The starting design is a 70-residue minibinder that finds no well-defined position on its target, a DUF4019 domain-containing protein from Thioclava. All structures and binding outcomes here come from computation, not measurement.

Target sequence: MRRTLALLVLALSGHAAIAAPDYLDDRSTPAALVRSLYNAISLQQYARAWSYFADAEKERDYADFAKGYADTAAASVTVGPVTSEGAAGSIYTTLGVTVTARTTDGNTESFGGCYVVRQIQPAIQEPPFTPLQIEDGHLVPRPADDAMPSSCDAQGKPQF

Starting binder sequence: MYLELELNGKKQYIAIYEKLEPGEEPEKVTIANPAGWTYILYDELSELYSEEDVEKIKEKAKEIIEEENQ

A model of the two together, with the target as the first chain:
Amino acid sequence: MRRTLALLVLALSGHAAIAAPDYLDDRSTPAALVRSLYNAISLQQYARAWSYFADAEKERDYADFAKGYADTAAASVTVGPVTSEGAAGSIYTTLGVTVTARTTDGNTESFGGCYVVRQIQPAIQEPPFTPLQIEDGHLVPRPADDAMPSSCDAQGKPQF
Amino acid sequence: MYLELELNGKKQYIAIYEKLEPGEEPEKVTIANPAGWTYILYDELSELYSEEDVEKIKEKAKEIIEEENQ
Repeated sequence: MRRTLALLVLALSGHAAIAAPDYLDDRSTPAALVRSLYNAISLQQYARAWSYFADAEKERDYADFAKGYADTAAASVTVGPVTSEGAAGSIYTTLGVTVTARTTDGNTESFGGCYVVRQIQPAIQEPPFTPLQIEDGHLVPRPADDAMPSSCDAQGKPQF
Repeated sequence: MYLELELNGKKQYIAIYEKLEPGEEPEKVTIANPAGWTYILYDELSELYSEEDVEKIKEKAKEIIEEENQ
């Protein structure tokens, strides 16, 4: 009796599989806040993503917000230029960013622009406490190798 | 209400949250894409988009306003 050793060869698919990231909810700095936003999107935790925006309750329908990310399987952010300015009991930070998004159909898309993050000074606040929040964002499609803005103005408008 | 459009070769969405009558122009539009939602001032669209894409945005904005008043 000859026993033939069957070699099991697993064919590697051409798909780049990205594991879900670890949970990150970090509001300690403007850059950490923006990273937490894309962590939430990559985990499909849209209520948490929504919670990072200042105007989440005022101007956007949550259902439409979540639906806008329905085709986004994962997203990563790179933070570039950062400037801060104090005004009227707040610190406003503008961040130049690039975002690489992987769509649910396997495409990769690149974006560049700016975020504006507001920190209302914690020491002057009364309940309910307002943590760091995204006040504004301007992100547009860009070539992957030329996505980072050279500067952001105070309203978060990118210069490329 | 939001509508789908193609901007810079990619599927994106446009929404308007202002209450407007037909023939009025919004002060800003929301563009949703895989990177996020962006509020853009209507008179600053050409700073971020091509002339062709600005025309698409403005056409879709008029469509939203008209449909919300029917």

Each mutant is built from the running best, initially this starting design, and compared with it.

What does N33H, in the binder's third strand, do?

Result: Predicted affinity increases, making this the running best. The binder now has a defined position, with His33 against target Phe111 and Leu139 and hydrogen-bonded to the latter's backbone. A ring that can both pack and hydrogen-bond seems to suit this site.

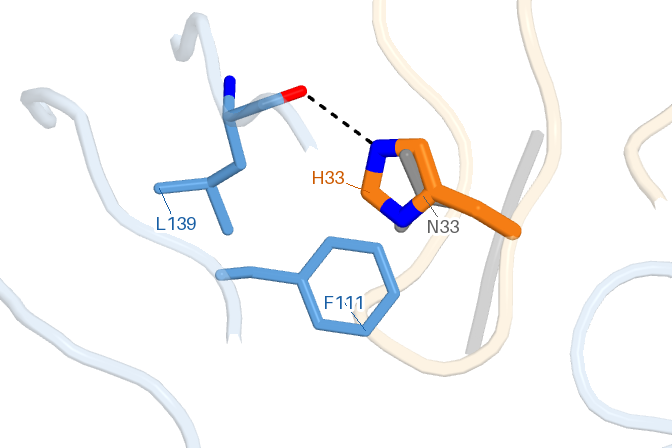
N33H is shown with target Phe111 and Leu139, with the old side chain gray, the new one orange and target residues blue. Throughout, dashed lines are the polar contacts of just the one model drawn; the text goes by what most predictions agree on, which may be fewer bonds.

How does Y2V/Q12H, in a loop and the second strand, fare?

Result: The predicted effect is positive, and both mutations are kept. Binder residue 2 trades its packing and hydrogen bond with target Lys67 for packing against Asp64, while residue 12 eases off target Pro141. Binder Tyr13 and Tyr17 gain hydrogen bonds to target Asp71 and Asp64, respectively.

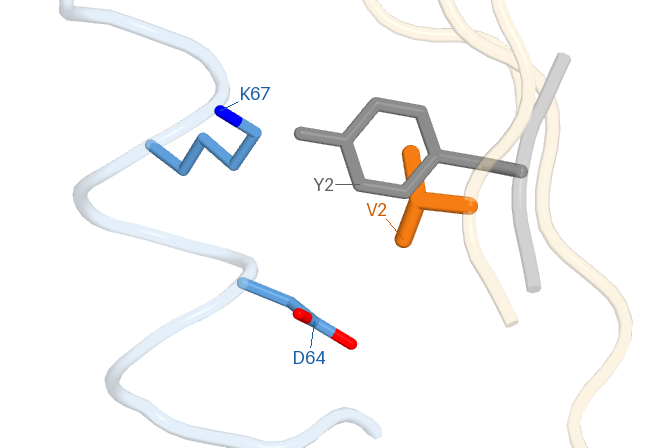
Y2V is shown with target Asp64 and Lys67.

What follows from W37Y/L48Y, in the fourth strand and a loop?

Result: Predicted affinity decreases, so the pair is dropped. Binder Trp37 spans target Arg60, Asp64, Phe65 and Gly68, whereas the smaller tyrosine keeps only Phe65 and loses the hydrogen bond to its backbone. Binder residue 48 exchanges target His138 for Lys157. Either mutation could be responsible.

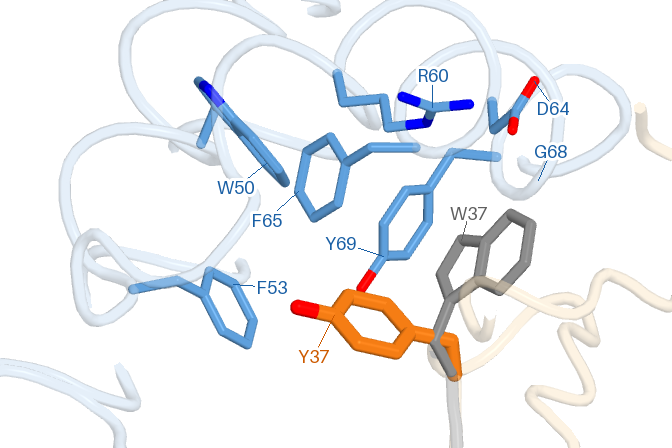
W37Y appears among target residues including Arg60, Asp64, Phe65 and Gly68.

What about Y13T/G36Y, in the second and fourth strands?

Result: The pair is predicted to be very harmful and is discarded. Binder Tyr13 had bonded to target Asp71 and binder Gly36 had grazed target Tyr69, but the mutant cannot be placed reliably. There may be no room for a ring where glycine was.

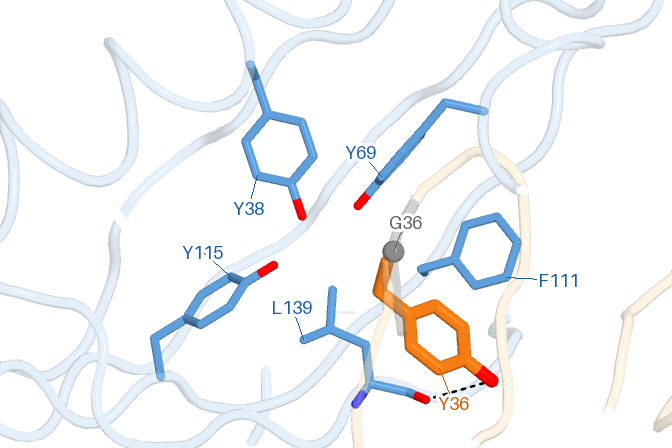
G36Y appears with target Tyr38, Tyr69, Phe111, Tyr115 and Leu139.

How does W37F/E47N, in the fourth strand and a loop, compare?

Result: The predicted effect is negative, and the running best stands. Binder Phe37 keeps target Arg60 and Phe65 but covers less surface than tryptophan and cannot donate its hydrogen bond. Neutral binder Asn47 still touches target Lys157, without glutamate's salt bridge.

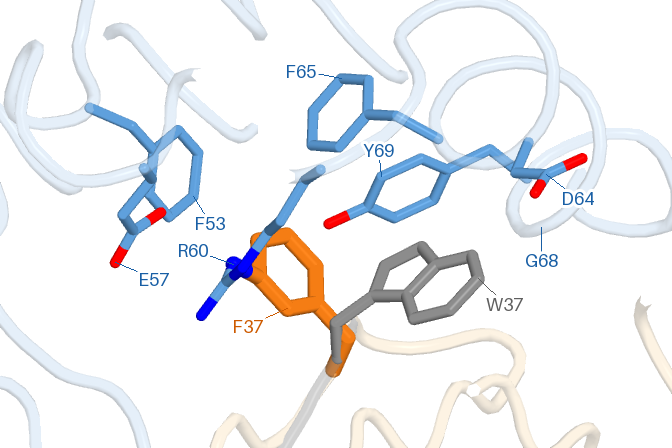
W37F is drawn with target residues including Arg60, Asp64 and Phe65.

What happens with A32D/I40T, in the third and fourth strands?

Result: Predicted affinity decreases sharply, and neither is kept. Binder Asp32 presses on target Gly68, which alanine only brushed, while residue 40 stays in faint contact with target His138. Despite new contacts elsewhere, binder Tyr13, Tyr17 and His33 lose their hydrogen bonds. A larger, charged group against the target helix may shift the binder.

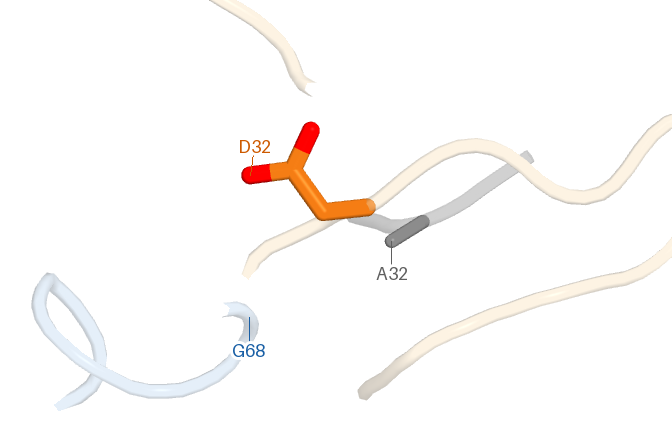
A32D is shown beside target Gly68.

What does H12Q, restoring the second strand's original glutamine, do?

Result: It is predicted to be harmful, so His12 stays. Both side chains only skim target Pro141, leaving no local explanation. The cost may be indirect, as binder Tyr17 loses its bond to target Asp64 and binder Trp37 leaves target Arg60.

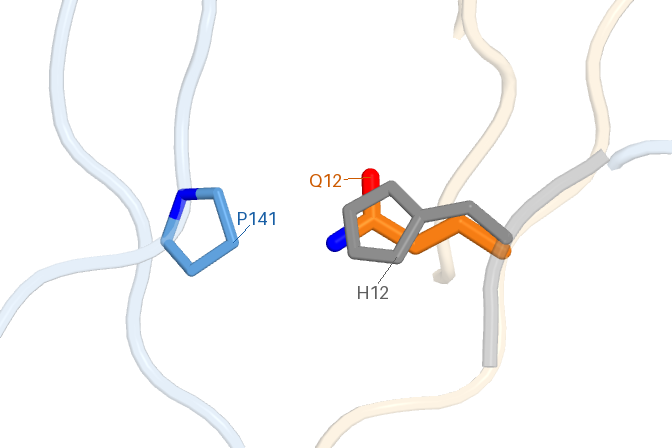
H12Q is shown beside target Pro141.

How does P34S/Y39L, in a loop and the fourth strand, turn out?

Result: The pair is predicted to be helpful and joins the running best. Binder Ser34 keeps the backbone bond to target Thr72 and replaces proline's packing on Thr103 and Phe111 with a hydrogen bond to target Glu109, a natural partner for a hydroxyl. Binder Leu39 gives up tyrosine's contacts with target Glu57 and Arg60. The two contributions cannot be separated.

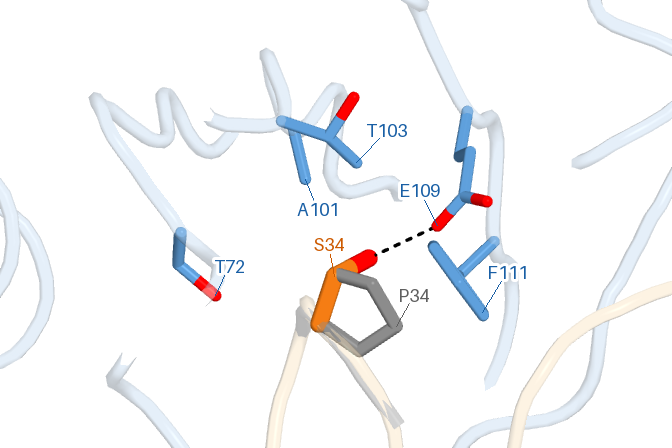
P34S appears with target Thr72, Ala101, Thr103, Glu109 and Phe111.

What comes of K28F/I65V, in the third strand and the helix?

Result: Predicted affinity decreases, and the mutant is set aside. Binder Lys28 had grazed target Glu59, but Phe28 and both versions of residue 65 make no lasting contact. Binder Trp37 loses target Asp64; otherwise the contacts explain little.

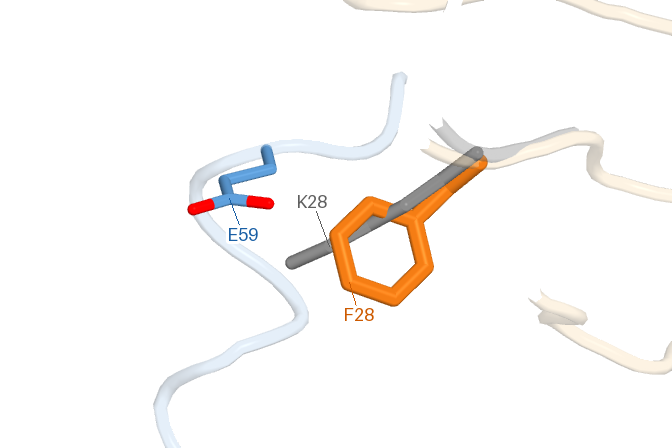
K28F is drawn with target Glu59.

What is the effect of the loop mutations E44D/L48E?

Result: The predicted effect is strongly negative, so both are dropped. Binder Glu44 had formed a salt bridge with target Lys157, and binder Leu48 had rested on target His138 and Pro158. The mutant has no dependable placement, perhaps because aspartate reaches less far or glutamate suits leucine's site poorly.

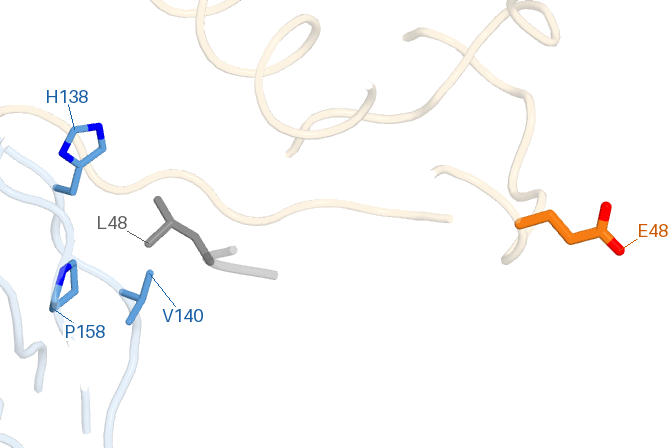
L48E, laid onto the earlier design's pose, appears with target His138, Val140 and Pro158.

What about V2F/T38N, in a loop and the fourth strand?

Result: Predicted affinity increases greatly, giving a new running best. Binder Phe2 covers target Asp64, Lys67 and Gly68, where valine reached only Asp64. Binder Asn38 bonds to the backbone of target His138 and Leu139, replacing threonine's bond to Gly137; an amide can both donate and accept such bonds. Some hydrogen bonds disappear elsewhere, but binder Trp37 gains packing on target Trp50 and a bond to Glu57. Both mutations may contribute.

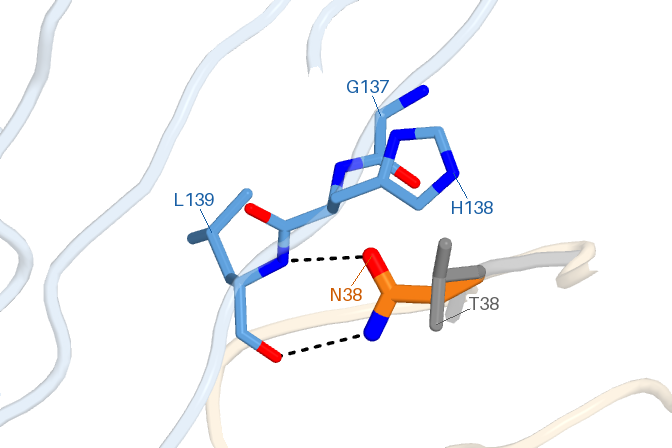
T38N is shown with target Gly137, His138 and Leu139.

How does K11N/I40Y, in the second and fourth strands, fare?

Result: The pair is predicted to be harmful and is not kept. Binder Tyr40 engages target His138 and the Leu139 backbone, where isoleucine hardly made contact. However, binder Asn11 loses lysine's salt bridge to target Asp71, and binder Trp37 loses target Glu57 and Asp64, which may outweigh the gains.

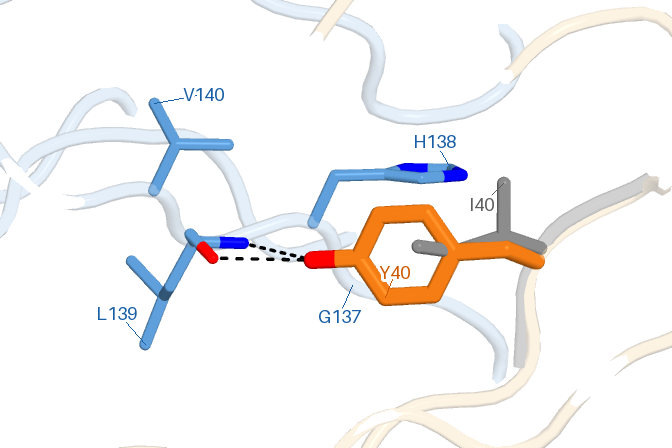
I40Y appears with target Gly137, His138, Leu139 and Val140.

What does H33I/S34T, where the third strand meets a loop, do?

Result: Predicted affinity decreases steeply, leaving the running best unchanged. Binder Ile33 adds packing on target Val140, but its side chain cannot make histidine's bond to the Leu139 backbone. Binder Thr34 keeps serine's hydrogen bonds but loses the contact with target Phe111 present in the running best. Added hydrophobic contact apparently does not compensate.

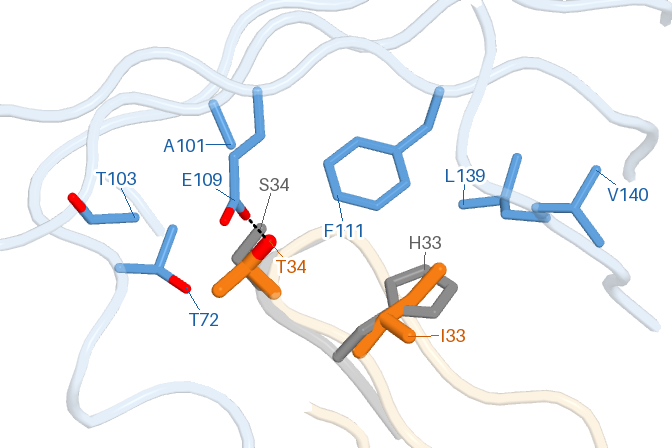
H33I/S34T is drawn with target residues including Glu109, Phe111, Leu139 and Val140.

How do the loop mutations E47Q/L48H compare?

Result: They are predicted to be very harmful and are discarded. Binder Gln47 reduces the salt bridge with target Lys157 to a hydrogen bond. Binder His48 touches target His138 and Lys157 but abandons Val140 and Pro158. Lost charge pairing and lost nonpolar packing could both matter.

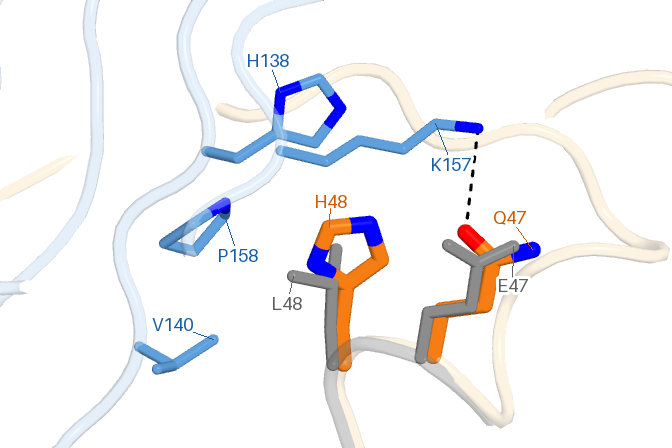
E47Q/L48H appears with target His138, Val140, Lys157 and Pro158.

What happens with A35S/Y49F, both in loops?

Result: The predicted effect is strongly negative, and neither carries forward. Binder residue 35 still contacts target Tyr38, Val99 and Phe111, and residue 49 still meets target Val140, so local contacts do not explain it. Binder Trp37, however, loses target Trp50 and Glu57.

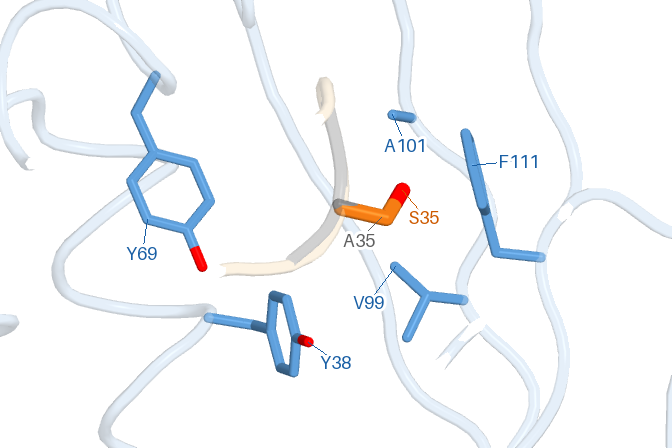
A35S is shown with target residues including Tyr38, Val99 and Phe111.

What follows from T30E/A35S, in the third strand and a loop?

Result: Predicted affinity decreases greatly, and the pair is dropped. Binder Thr30 had packed against and bonded to target Arg60, but the mutant has no settled position. Both mutants containing A35S do badly, suggesting that a hydroxyl is unwelcome beside nonpolar target Val99 and Phe111, though neither isolates it.

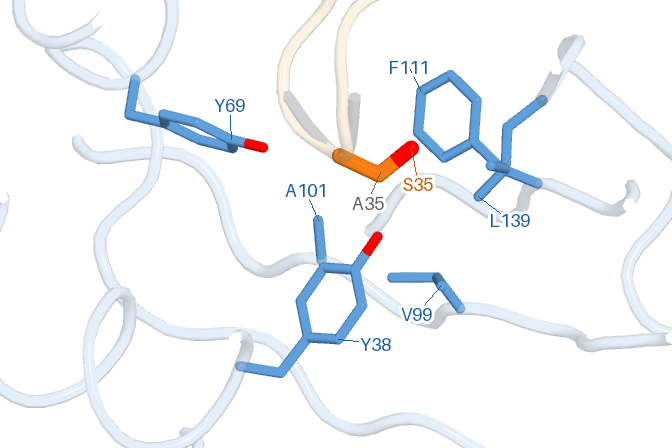
A35S appears with target residues including Val99, Phe111 and Leu139.

How does L7F/K11R, in the first and second strands, turn out?

Result: It is predicted to be highly harmful, so the running best stands. Binder Arg11 preserves the salt bridge to target Asp71, while binder Phe7 loses leucine's faint touch on target Pro141. The damage may lie elsewhere: binder His12 also leaves Pro141, and binder Trp37 loses target Trp50 and Glu57.

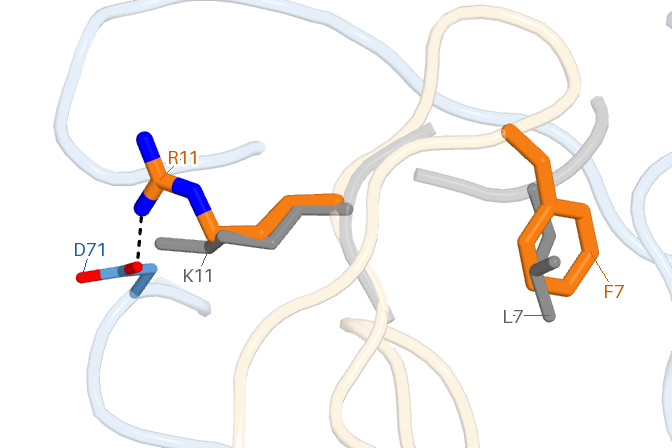
L7F/K11R is drawn with target Asp71.

What does the loop mutation F2Y do?

Result: Its predicted effect is negative, so Phe2 stays. Binder Tyr2 keeps the same packing and adds a bond to the backbone of target Asp64. Other contacts rearrange, with binder Trp37 losing target Glu57 and binder Asn38 losing target Gly137. Accommodating the hydroxyl may cost more than its bond returns.

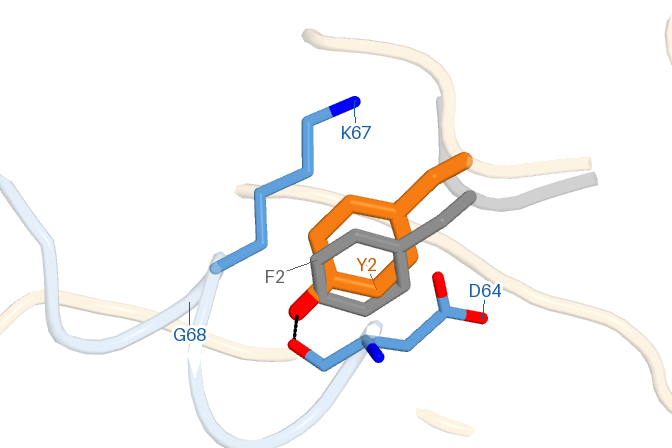
F2Y is shown with target Asp64, Lys67 and Gly68.

What comes of the loop mutation L48R?

Result: Predicted affinity decreases sharply, and Leu48 is retained. Binder Arg48 bonds to target His138 but loses Val140 and Pro158 and brings positive charge near target Lys157. Repulsion probably adds to the cost of lost packing.

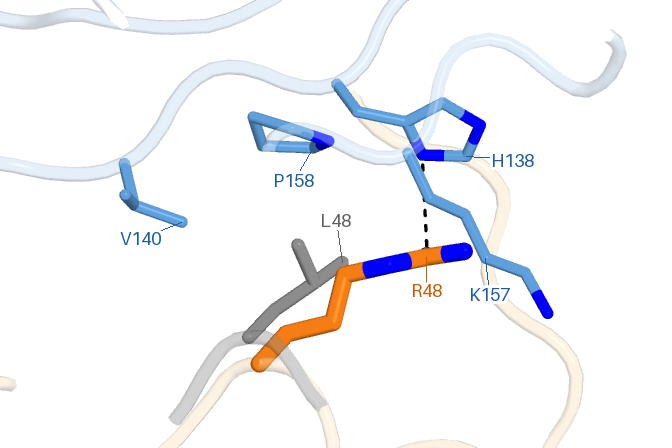
L48R appears with target His138, Val140, Lys157 and Pro158.

The best design overall is the mutant that introduces V2F/T38N. Relative to the start it carries Y2F/Q12H/N33H/P34S/T38N/Y39L, with far higher predicted affinity and a confidently modelled interface.

Final binder sequence: MFLELELNGKKHYIAIYEKLEPGEEPEKVTIAHSAGWNLILYDELSELYSEEDVEKIKEKAKEIIEEENQ

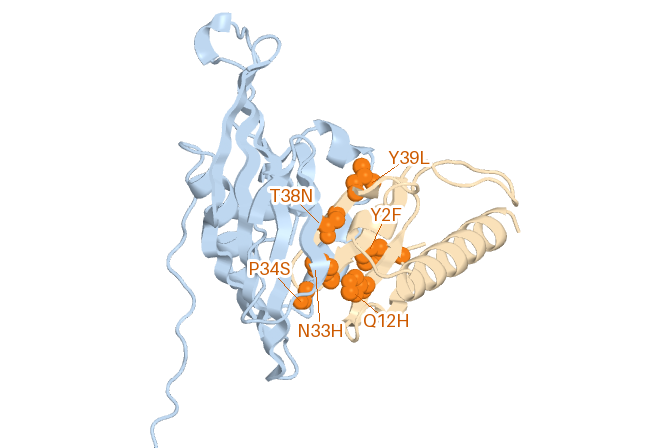
The whole complex is shown with the target pale blue, the binder pale orange and side chains that differ from the start as orange spheres.

Along the target's helices, the predictions favor aromatic binder residues: Trp37 against target Trp50, Phe53 and Phe65, and Phe2 across target Asp64, Lys67 and Gly68. Once formed, the bond from Trp37 to target Glu57 is lost in most poorer mutants. Beside target His138 and Leu139, they favor side chains that hydrogen-bond to backbone, as binder His33 and Asn38 do. Small residues fit between these, with binder Ser34 bonding to target Glu109 and binder Ala35 against target Val99 and Phe111. Histidine is preferred to glutamine at binder position 12.

The favored design also places nonpolar Leu48 on target Val140 and Pro158 and pairs opposite charges: binder Lys11 with target Asp71, and binder Glu44 and Glu47 with target Lys157. In the binder, the predictions argue directly against arginine at 48 and tyrosine in place of Phe2. With less certainty, because these mutations come in pairs, they disfavor smaller rings at 37, bulk at 36, polar or charged replacements at 32 and 35, and removal of the salt bridges.